# A nanobody against a DUF433 protein, swap by swap

The starting design was a nanobody that set all three of its binding loops (CDRs) against a DUF433 domain-containing protein from an Anaerolineae bacterium.

Target sequence: MSRETEYFSMTYIERKPNTTMYRVKGKGVTVAFLVDYIDDPEWPVARIAKAYGLTPAEIHAAWAFYYDHQAEIDEARRRNHEFYESLPSYREYFERKQRETNNEERSEER

Starting nanobody: QVQLVESGGGLVQAEGSLRLSCLVSGDISADYAMGWYRQAPGKQREFVARIDYLGLIDYADSVRGRFTISKDNSKKTLYLQMGSLQPEDTAVYYCRLKSGSDYWGQGTQVTVSS

Predicted starting complex, target first:
């Protein structure tokens, strides 16, 4: 028997130089993305694993890593965003498209 | 605030086609997944198709080969092109976005008559 406590580490998570998002090692999928699937009834671990070519260990490691780094990961995700303007109502969208078409026709007549 | 607005549903004859649209607004994380789910009367909601930020696409076996999911980033719109429609495809179709939170549209009815 060992006389001392043994400690083990396993490396599942990486962050490439000059990037902010943590990813599963060698796989490209982000930790934050996988966090979206925690407790998703449509997506048990086996389904996530099949869809992304991951092992259950990688998925659970990503979730565990998130809980240890929540604030950092949430902030990095906010900085990695696309802002989509509020969409006009269906009527407003259609009316805009009609105005654009009419303006093009007027310009061609001139 | 993220909003999802579905459109394009309707009544169509068997073997017909429809294209569903989902307009997306709000602040979206770059590492997202978008998809379509459907719920027929008296049944549980089921997965139809998804696409994610990596470009990975997946389909339910029941629709593979008949349905095509796509997105147009310039129009901020997710599409579901549905072909070879059958009466069993009749359902309310929901757009779903996973982007830090879980967002659902209100649904659009698709009815396929024989």
């Amino acid at each position: 028997m060992s006389r001392e406590t043994e400690y083990f580490s396993m490396t599942y998570i990486e962050r490439k130089p000059n990037t902010t998002m943590y990813r599963v090692k060698g796989k490209g999928v982000t930790v934050a993305f996988l966090v979206d699937y925690i407790d998703d009834p449509e997506w048990p671990v086996a389904r996530i694993a099949k869809a992304y070519g991951l092992t259950p260990a990688e998925i659970h490691a990503a979730w565990a890593f998130y809980y240890d780094h929540q604030a950092e990961i949430d902030e990095a995700r906010r900085r990695n965003h696309e802002f989509y303007e509020s969409l006009p109502s269906y009527r407003e969208y259609f009316e805009r498209k009609q105005r654009e078409t009419n303006n093009e026709e007027r310009s061609e007549e001139r | 605030q993220v909003q999802l607005v579905e459109s394009g549903g309707g009544l169509v004859q068997a073997e017909g086609s429809l294209r569903l649209s989902c307009l997306v607004s709000g602040d979206i994380s770059a590492d997202y997944a978008m998809g379509w789910y459907r719920q027929a009367p008296g049944k549980q909601r089921e997965f139809v198709a998804r696409i994610d930020y990596l470009g990975l696409i997946d389909y339910a076996d029941s629709v593979r080969g008949r349905f095509t999911i796509s997105k147009d980033n310039s129009k901020k719109t997710l599409y579901l092109q549905m072909g070879s429609l059958q009466p069993e495809d009749t359902a309310v179709y929901y757009c779903r976005l996973k982007s830090g939170s879980d967002y659902w549209g209100q649904g659009t009815q698709v009815t396929v008559s024989s």

Nothing was measured in a lab: structures and outcomes alike were computed by a model. Numbering is sequential along each chain and follows no antibody scheme.

CDR1 ran alongside a target strand, with binder Gly26, Ile28 and Ala30 pairing backbone to backbone with target Tyr84, Glu82 and Asn80. CDR2 lay against the target's aromatic Phe33, Trp43 and Tyr52, while Arg96 and Lys98 of CDR3 formed salt bridges with target Asp40. Each mutant was built on and compared with the best design so far, called the reference.

## The loops against the target's helices

The first mutant, p.Arg50Gln with p.Asp52Ala in CDR2, was less likely to bind, by the model. Binder Arg50 had rested on target Trp43, and Asp52 on target Phe33, and both had hydrogen-bonded to target Tyr52. The mutant could not be placed reliably, so its contacts were unknown. Alanine's side chain cannot hydrogen-bond and glutamine is shorter than arginine, so that tyrosine may have lost its partners.

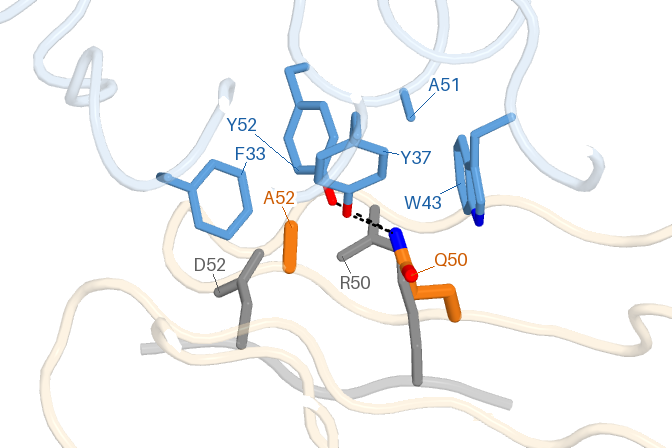
The swaps p.Arg50Gln and p.Asp52Ala, with old side chains in gray, new ones in orange, and target residues including Phe33, Trp43 and Tyr52 in blue. Throughout, dashed lines are the polar contacts of just the one model drawn; a bond that most other predictions lack is treated as absent in the text.

In CDR1, p.Asp31Ile with p.Ala33Leu was predicted to be strongly deleterious. Binder Asp31 had made a salt bridge with target Arg77 and a hydrogen bond to target Thr30, while binder Ala33 sat against target Phe33. No dependable pose emerged. An isoleucine side chain cannot supply those polar contacts, and leucine may have been too large for alanine's place.

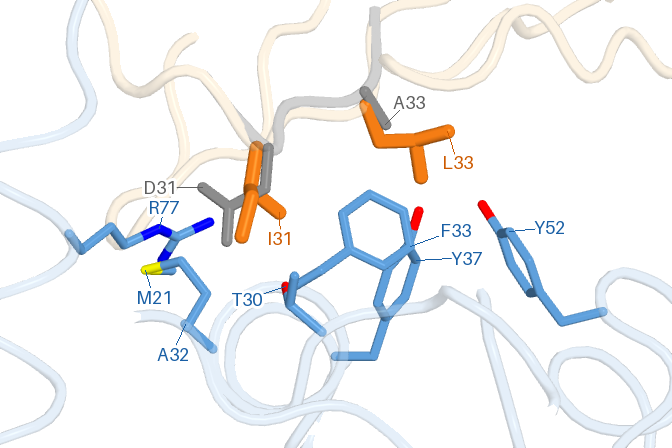
The swaps p.Asp31Ile and p.Ala33Leu laid onto the reference pose, near target Thr30, Phe33 and Arg77.

Pairing p.Ser29Phe in CDR1 with p.Ser101Gly in CDR3 was computed to be favorable, and this mutant became the reference. Binder position 29 gave up a hydrogen bond to target Arg77 and instead lay against both Arg77 and Arg78, whose long chains and flat charged ends can suit an aromatic ring. Binder Gly101 grazed target Asp36, where serine had made no steady contact. The gain came even though framework Leu23 and Ser25 lost touch with target Leu87 and Ser86.

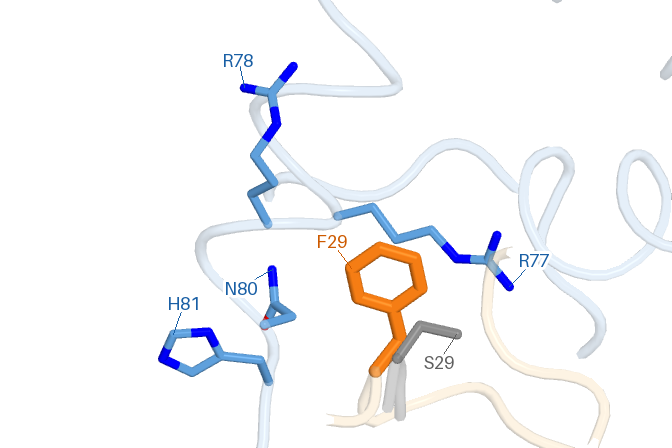
The swap p.Ser29Phe beside target Arg77 and Arg78.

The neighboring swaps p.Phe29Leu and p.Ala30Ile were predicted to be deleterious. The model found no convincing arrangement. Leucine removed the ring from target Arg77 and Arg78, and a branched isoleucine may have crowded the spot where binder Ala30 had paired with the backbone of target Asn80.

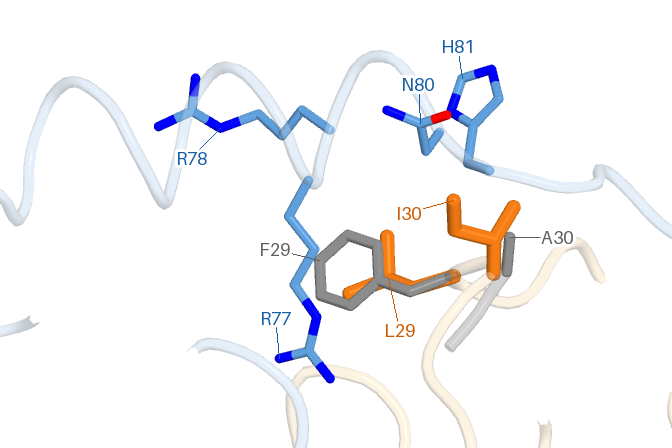
The swaps p.Phe29Leu and p.Ala30Ile overlaid on the reference pose, near target Arg77, Arg78 and Asn80.

Combining p.Phe29Ser with p.Asp58Glu in CDR2 was predicted to be neutral, so the reference stood. Binder Ser29 regained its hydrogen bond to target Arg77 but lacked the contact with Arg78. Where binder Asp58 had only brushed target Trp43, the longer glutamate leaned on it and formed a salt bridge with target Arg47. A loss and a gain may have canceled, or neither swap mattered much.

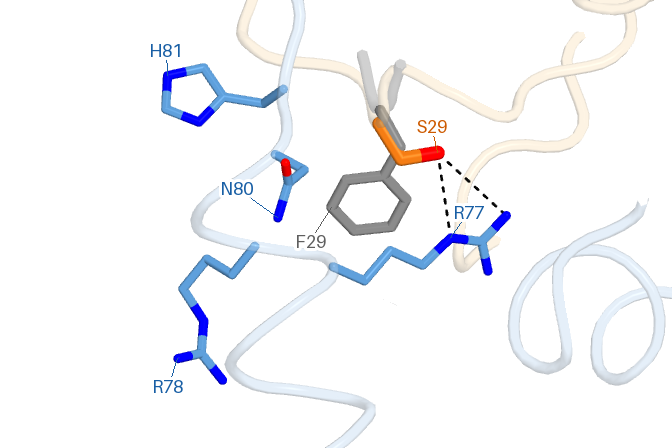
The swap p.Phe29Ser beside target Arg77 and Arg78.

With p.Phe29Leu and p.Asp31Tyr, the nanobody was far less likely to bind, by the model. Its position on the target was unresolved. Both swaps altered partners of target Arg77, removing a ring and a negative charge. Both mutants lacking binder Asp31 fared very badly, which suggested that the small acid mattered, though it was never changed alone.

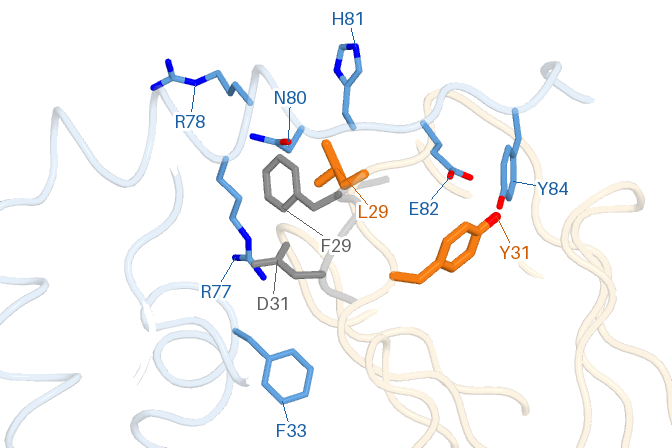
The swaps p.Phe29Leu and p.Asp31Tyr laid onto the reference pose, near target Phe33, Arg77 and Arg78.

## The acidic patch and the strand edge

The mutant carrying p.Arg96Trp and p.Lys98Asn in CDR3 was computed to be highly unfavorable. In the reference, binder Arg96 formed salt bridges with target Asp40 and Glu42. Binder Lys98 lay along target Asp36 and Tyr37 and also paired with Asp40. There was no trustworthy pose to inspect, but withdrawing positive charge from this acidic patch was a likely cause.

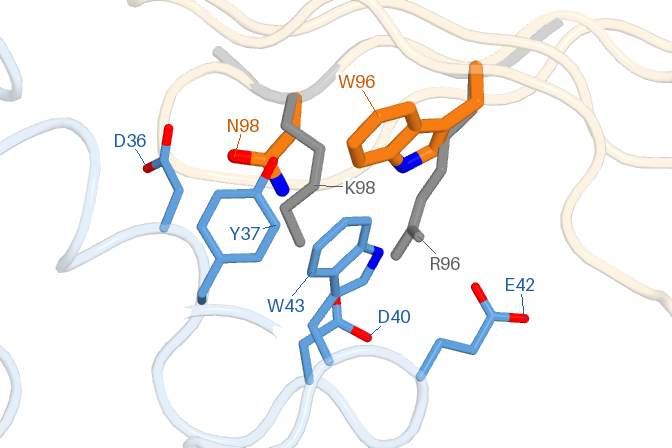
The swaps p.Arg96Trp and p.Lys98Asn overlaid on the reference pose, facing target Asp36, Asp40 and Glu42.

Back in CDR1, p.Ile28Phe with p.Ala30Ser was predicted to be beneficial, and both swaps were carried forward. Each position kept its backbone pairing. Binder Phe28 spread over target Glu82 as well as Tyr84, while Ser30 traded alanine's packing for an added hydrogen bond to the backbone of target Asn80. Framework Ser25 also returned to target Ser86. The broader ring, the small hydroxyl or both may have reinforced the pairing along the strand.

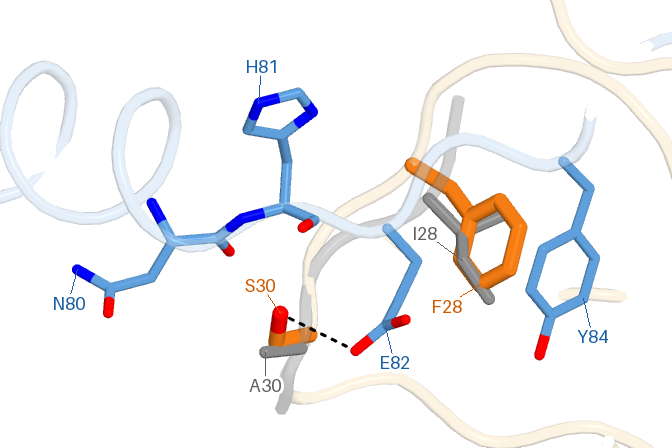
The swaps p.Ile28Phe and p.Ala30Ser along target Asn80, Glu82 and Tyr84.

## Contacts across the three loops

The model rated p.Tyr53Lys in CDR2 with p.Ser99Asp in CDR3 as strongly deleterious. Binder Tyr53 had rested on target Phe33 and hydrogen-bonded to the backbone of target Gly28 and Thr30, a combined role that flexible lysine would struggle to fill. Binder Ser99 had skimmed target Asp36, so an aspartate there may have been repelled. Without a reliable pose, neither idea could be checked.

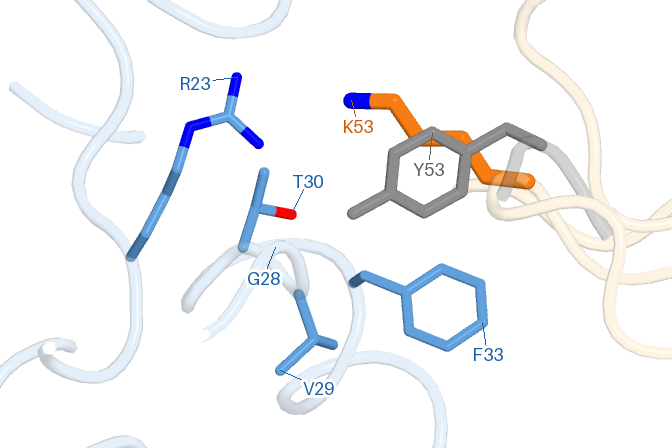
The swap p.Tyr53Lys laid onto the reference pose, near target Gly28, Thr30 and Phe33.

Further along CDR2, p.Leu56Arg and p.Asp58Asn made binding much less likely, by the model. Binder Leu56 had nestled against target Tyr52, and binder Asp58 by now had a salt bridge with target Arg47. The mutant's placement was uncertain. Adding a positive charge and removing a negative one near that arginine may have been costly, as may losing leucine's nonpolar contact.

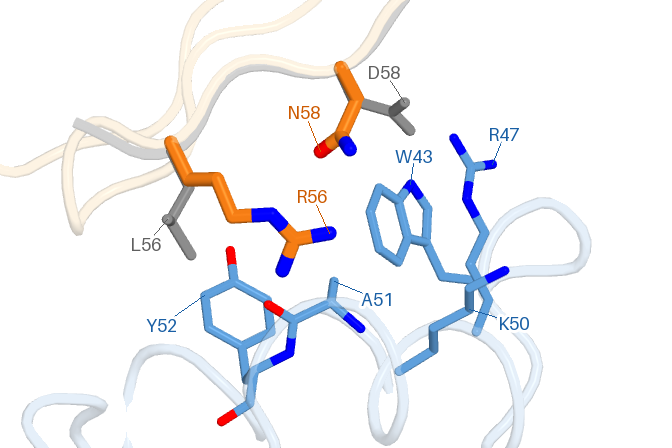
The swaps p.Leu56Arg and p.Asp58Asn overlaid on the reference pose, near target Trp43, Arg47 and Tyr52.

The CDR1 pair p.Gly26Asp and p.Ser30Val was computed to be very unfavorable. These positions had paired with the target backbone at Tyr84 and Asn80, and the mutant had no well-defined pose. Glycine permits backbone shapes that other residues resist, and valine is branched and lacks serine's hydroxyl, so either swap could have disturbed the pairing.

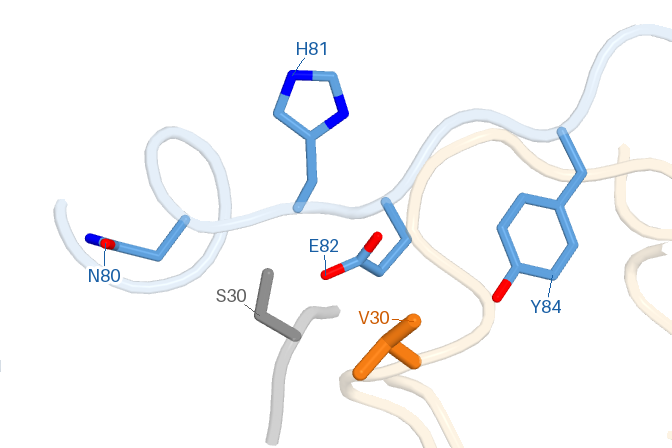
The swap p.Ser30Val laid onto the reference pose, near target Asn80, His81 and Glu82.

In CDR3, p.Ser99Ala with p.Gly101Ala was predicted to be severely deleterious. Both original residues had only grazed target Asp36, yet the model could no longer place the nanobody with confidence. The contacts did not explain this, though a change in the loop's preferred shape was possible.

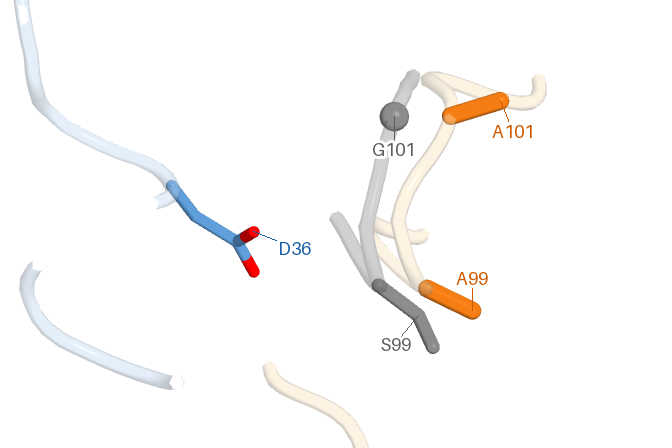
The swaps p.Ser99Ala and p.Gly101Ala overlaid on the reference pose, beside target Asp36.

## Around the target's aromatic side chains

With p.Asp27Trp in CDR1 and p.Asp58Leu in CDR2, the nanobody was more likely to bind, by the model, and became the reference. Binder Trp27 kept aspartate's packing and hydrogen bonding with target His81 and extended onto target Arg78 and Phe83. Binder Leu58 exchanged the salt bridge with target Arg47 for contact with target Trp43. Nearby, binder Tyr53 settled against target Thr30, and binder Leu56 against target Ala51. Broader nonpolar contact plausibly helped, and the salt bridge was evidently dispensable in this combination.

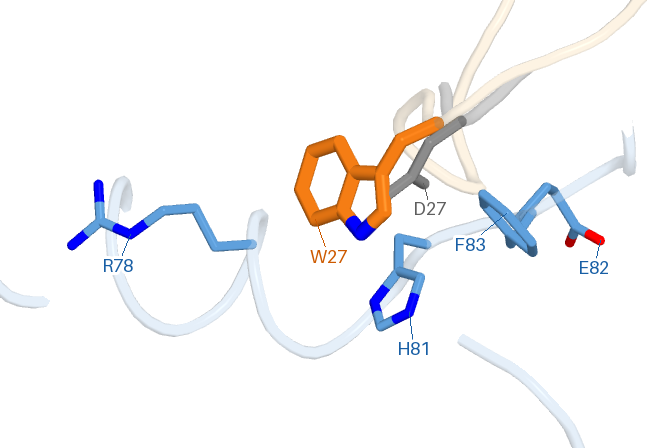
The swap p.Asp27Trp beside target Arg78, His81 and Phe83.

Together, p.Gly26Thr and p.Asp52Ser were computed to be highly unfavorable. No credible pose resulted. Threonine may have strained the backbone where binder Gly26 had met target Tyr84, while serine may have been too short to reproduce binder Asp52's contacts with target Phe33 and Tyr52. Both positions had featured in earlier setbacks, always alongside another swap.

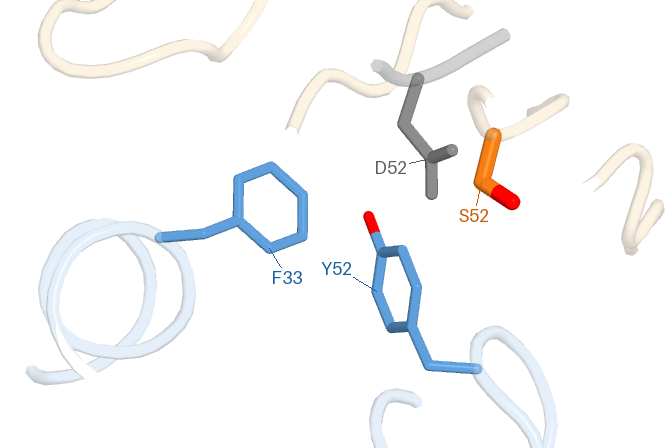
The swap p.Asp52Ser beside target Phe33 and Tyr52.

For p.Phe28Tyr with p.Phe29Leu, the predicted effect was strongly deleterious. Binder Tyr28 still touched target Tyr84 but lost its backbone pairing and packing with Glu82. Binder Leu29 left target Arg77 and Arg78 and merely brushed His81. Binder Trp27 lost its contact with target Arg78 and its hydrogen bond to His81, and framework Val24 left target Tyr84. CDR1 appeared to have loosened broadly, and a regained salt bridge from binder Arg96 to target Asp40 did not compensate.

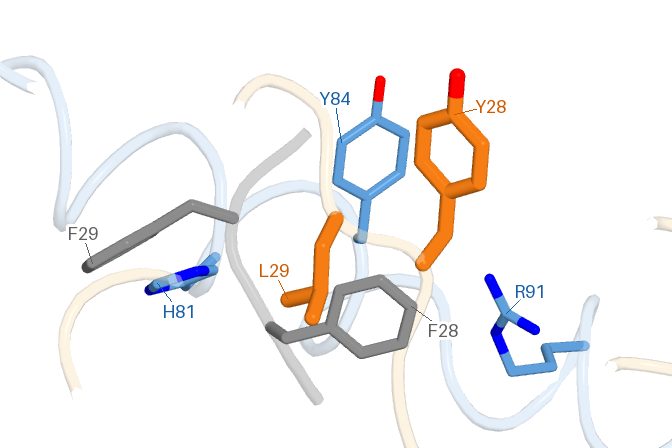
The swaps p.Phe28Tyr and p.Phe29Leu near target His81 and Tyr84, with the reference binder laid onto the mutant's pose.

The reversions p.Trp27Asp and p.Phe28Ile were computed to be unfavorable. Binder Asp27 contacted target His81 and Phe83 but did not reach Arg78, and binder Ile28 kept its backbone bond to target Glu82 without packing against it. Binder Ser30 also lost contacts with target His81 and Glu82, although binder Arg96 again bridged to target Asp40. Since binder Leu58 remained, this suggested that one or both CDR1 rings contributed in their own right.

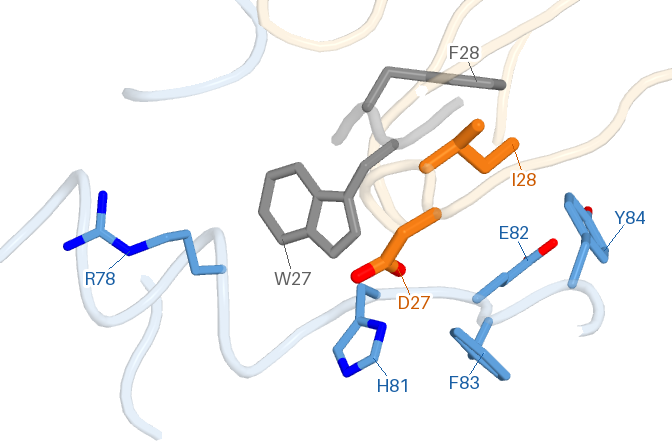
The swaps p.Trp27Asp and p.Phe28Ile near target Arg78, His81, Glu82, Phe83 and Tyr84.

## What this target wants from a binder

The best design overall carried p.Asp27Trp, p.Ile28Phe, p.Ser29Phe, p.Ala30Ser, p.Asp58Leu and p.Ser101Gly. By the model, it was far more likely to bind than the start, and its interface was predicted with confidence.

Final nanobody: QVQLVESGGGLVQAEGSLRLSCLVSGWFFSDYAMGWYRQAPGKQREFVARIDYLGLILYADSVRGRFTISKDNSKKTLYLQMGSLQPEDTAVYYCRLKSGGDYWGQGTQVTVSS

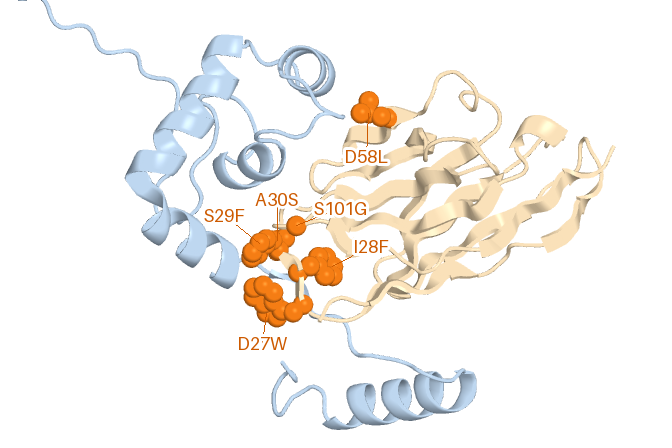
The whole final complex, with the target in pale blue, the binder in pale orange and side chains that differ from the start as orange spheres.

The predictions favored a CDR1 that paired its backbone with the target strand, using small residues at 26 and 30 (glycine and serine) and aromatics at 27 to 29 (tryptophan, phenylalanine and phenylalanine). Serine at 29 was tolerated alongside Glu58. They also favored keeping binder Asp31 opposite target Arg77, a small Ala33 against target Phe33, and positive Arg96 and Lys98 at the target's acidic patch. In CDR2, the preferred mix was hydrogen bonding from Arg50, Asp52 and Tyr53, with leucines at 56 and 58 against target Tyr52 and Trp43.

The predictions argued against removing those charged or hydrogen-bonding partners, replacing binder Gly26, or using branched residues at 30. Leucine at 29, tyrosine at 28, arginine at 56 and alanines at 99 and 101 likewise appeared only in unfavorable mutants. Every swap came with a partner, so these computed preferences are firmer for the combinations than for any single residue.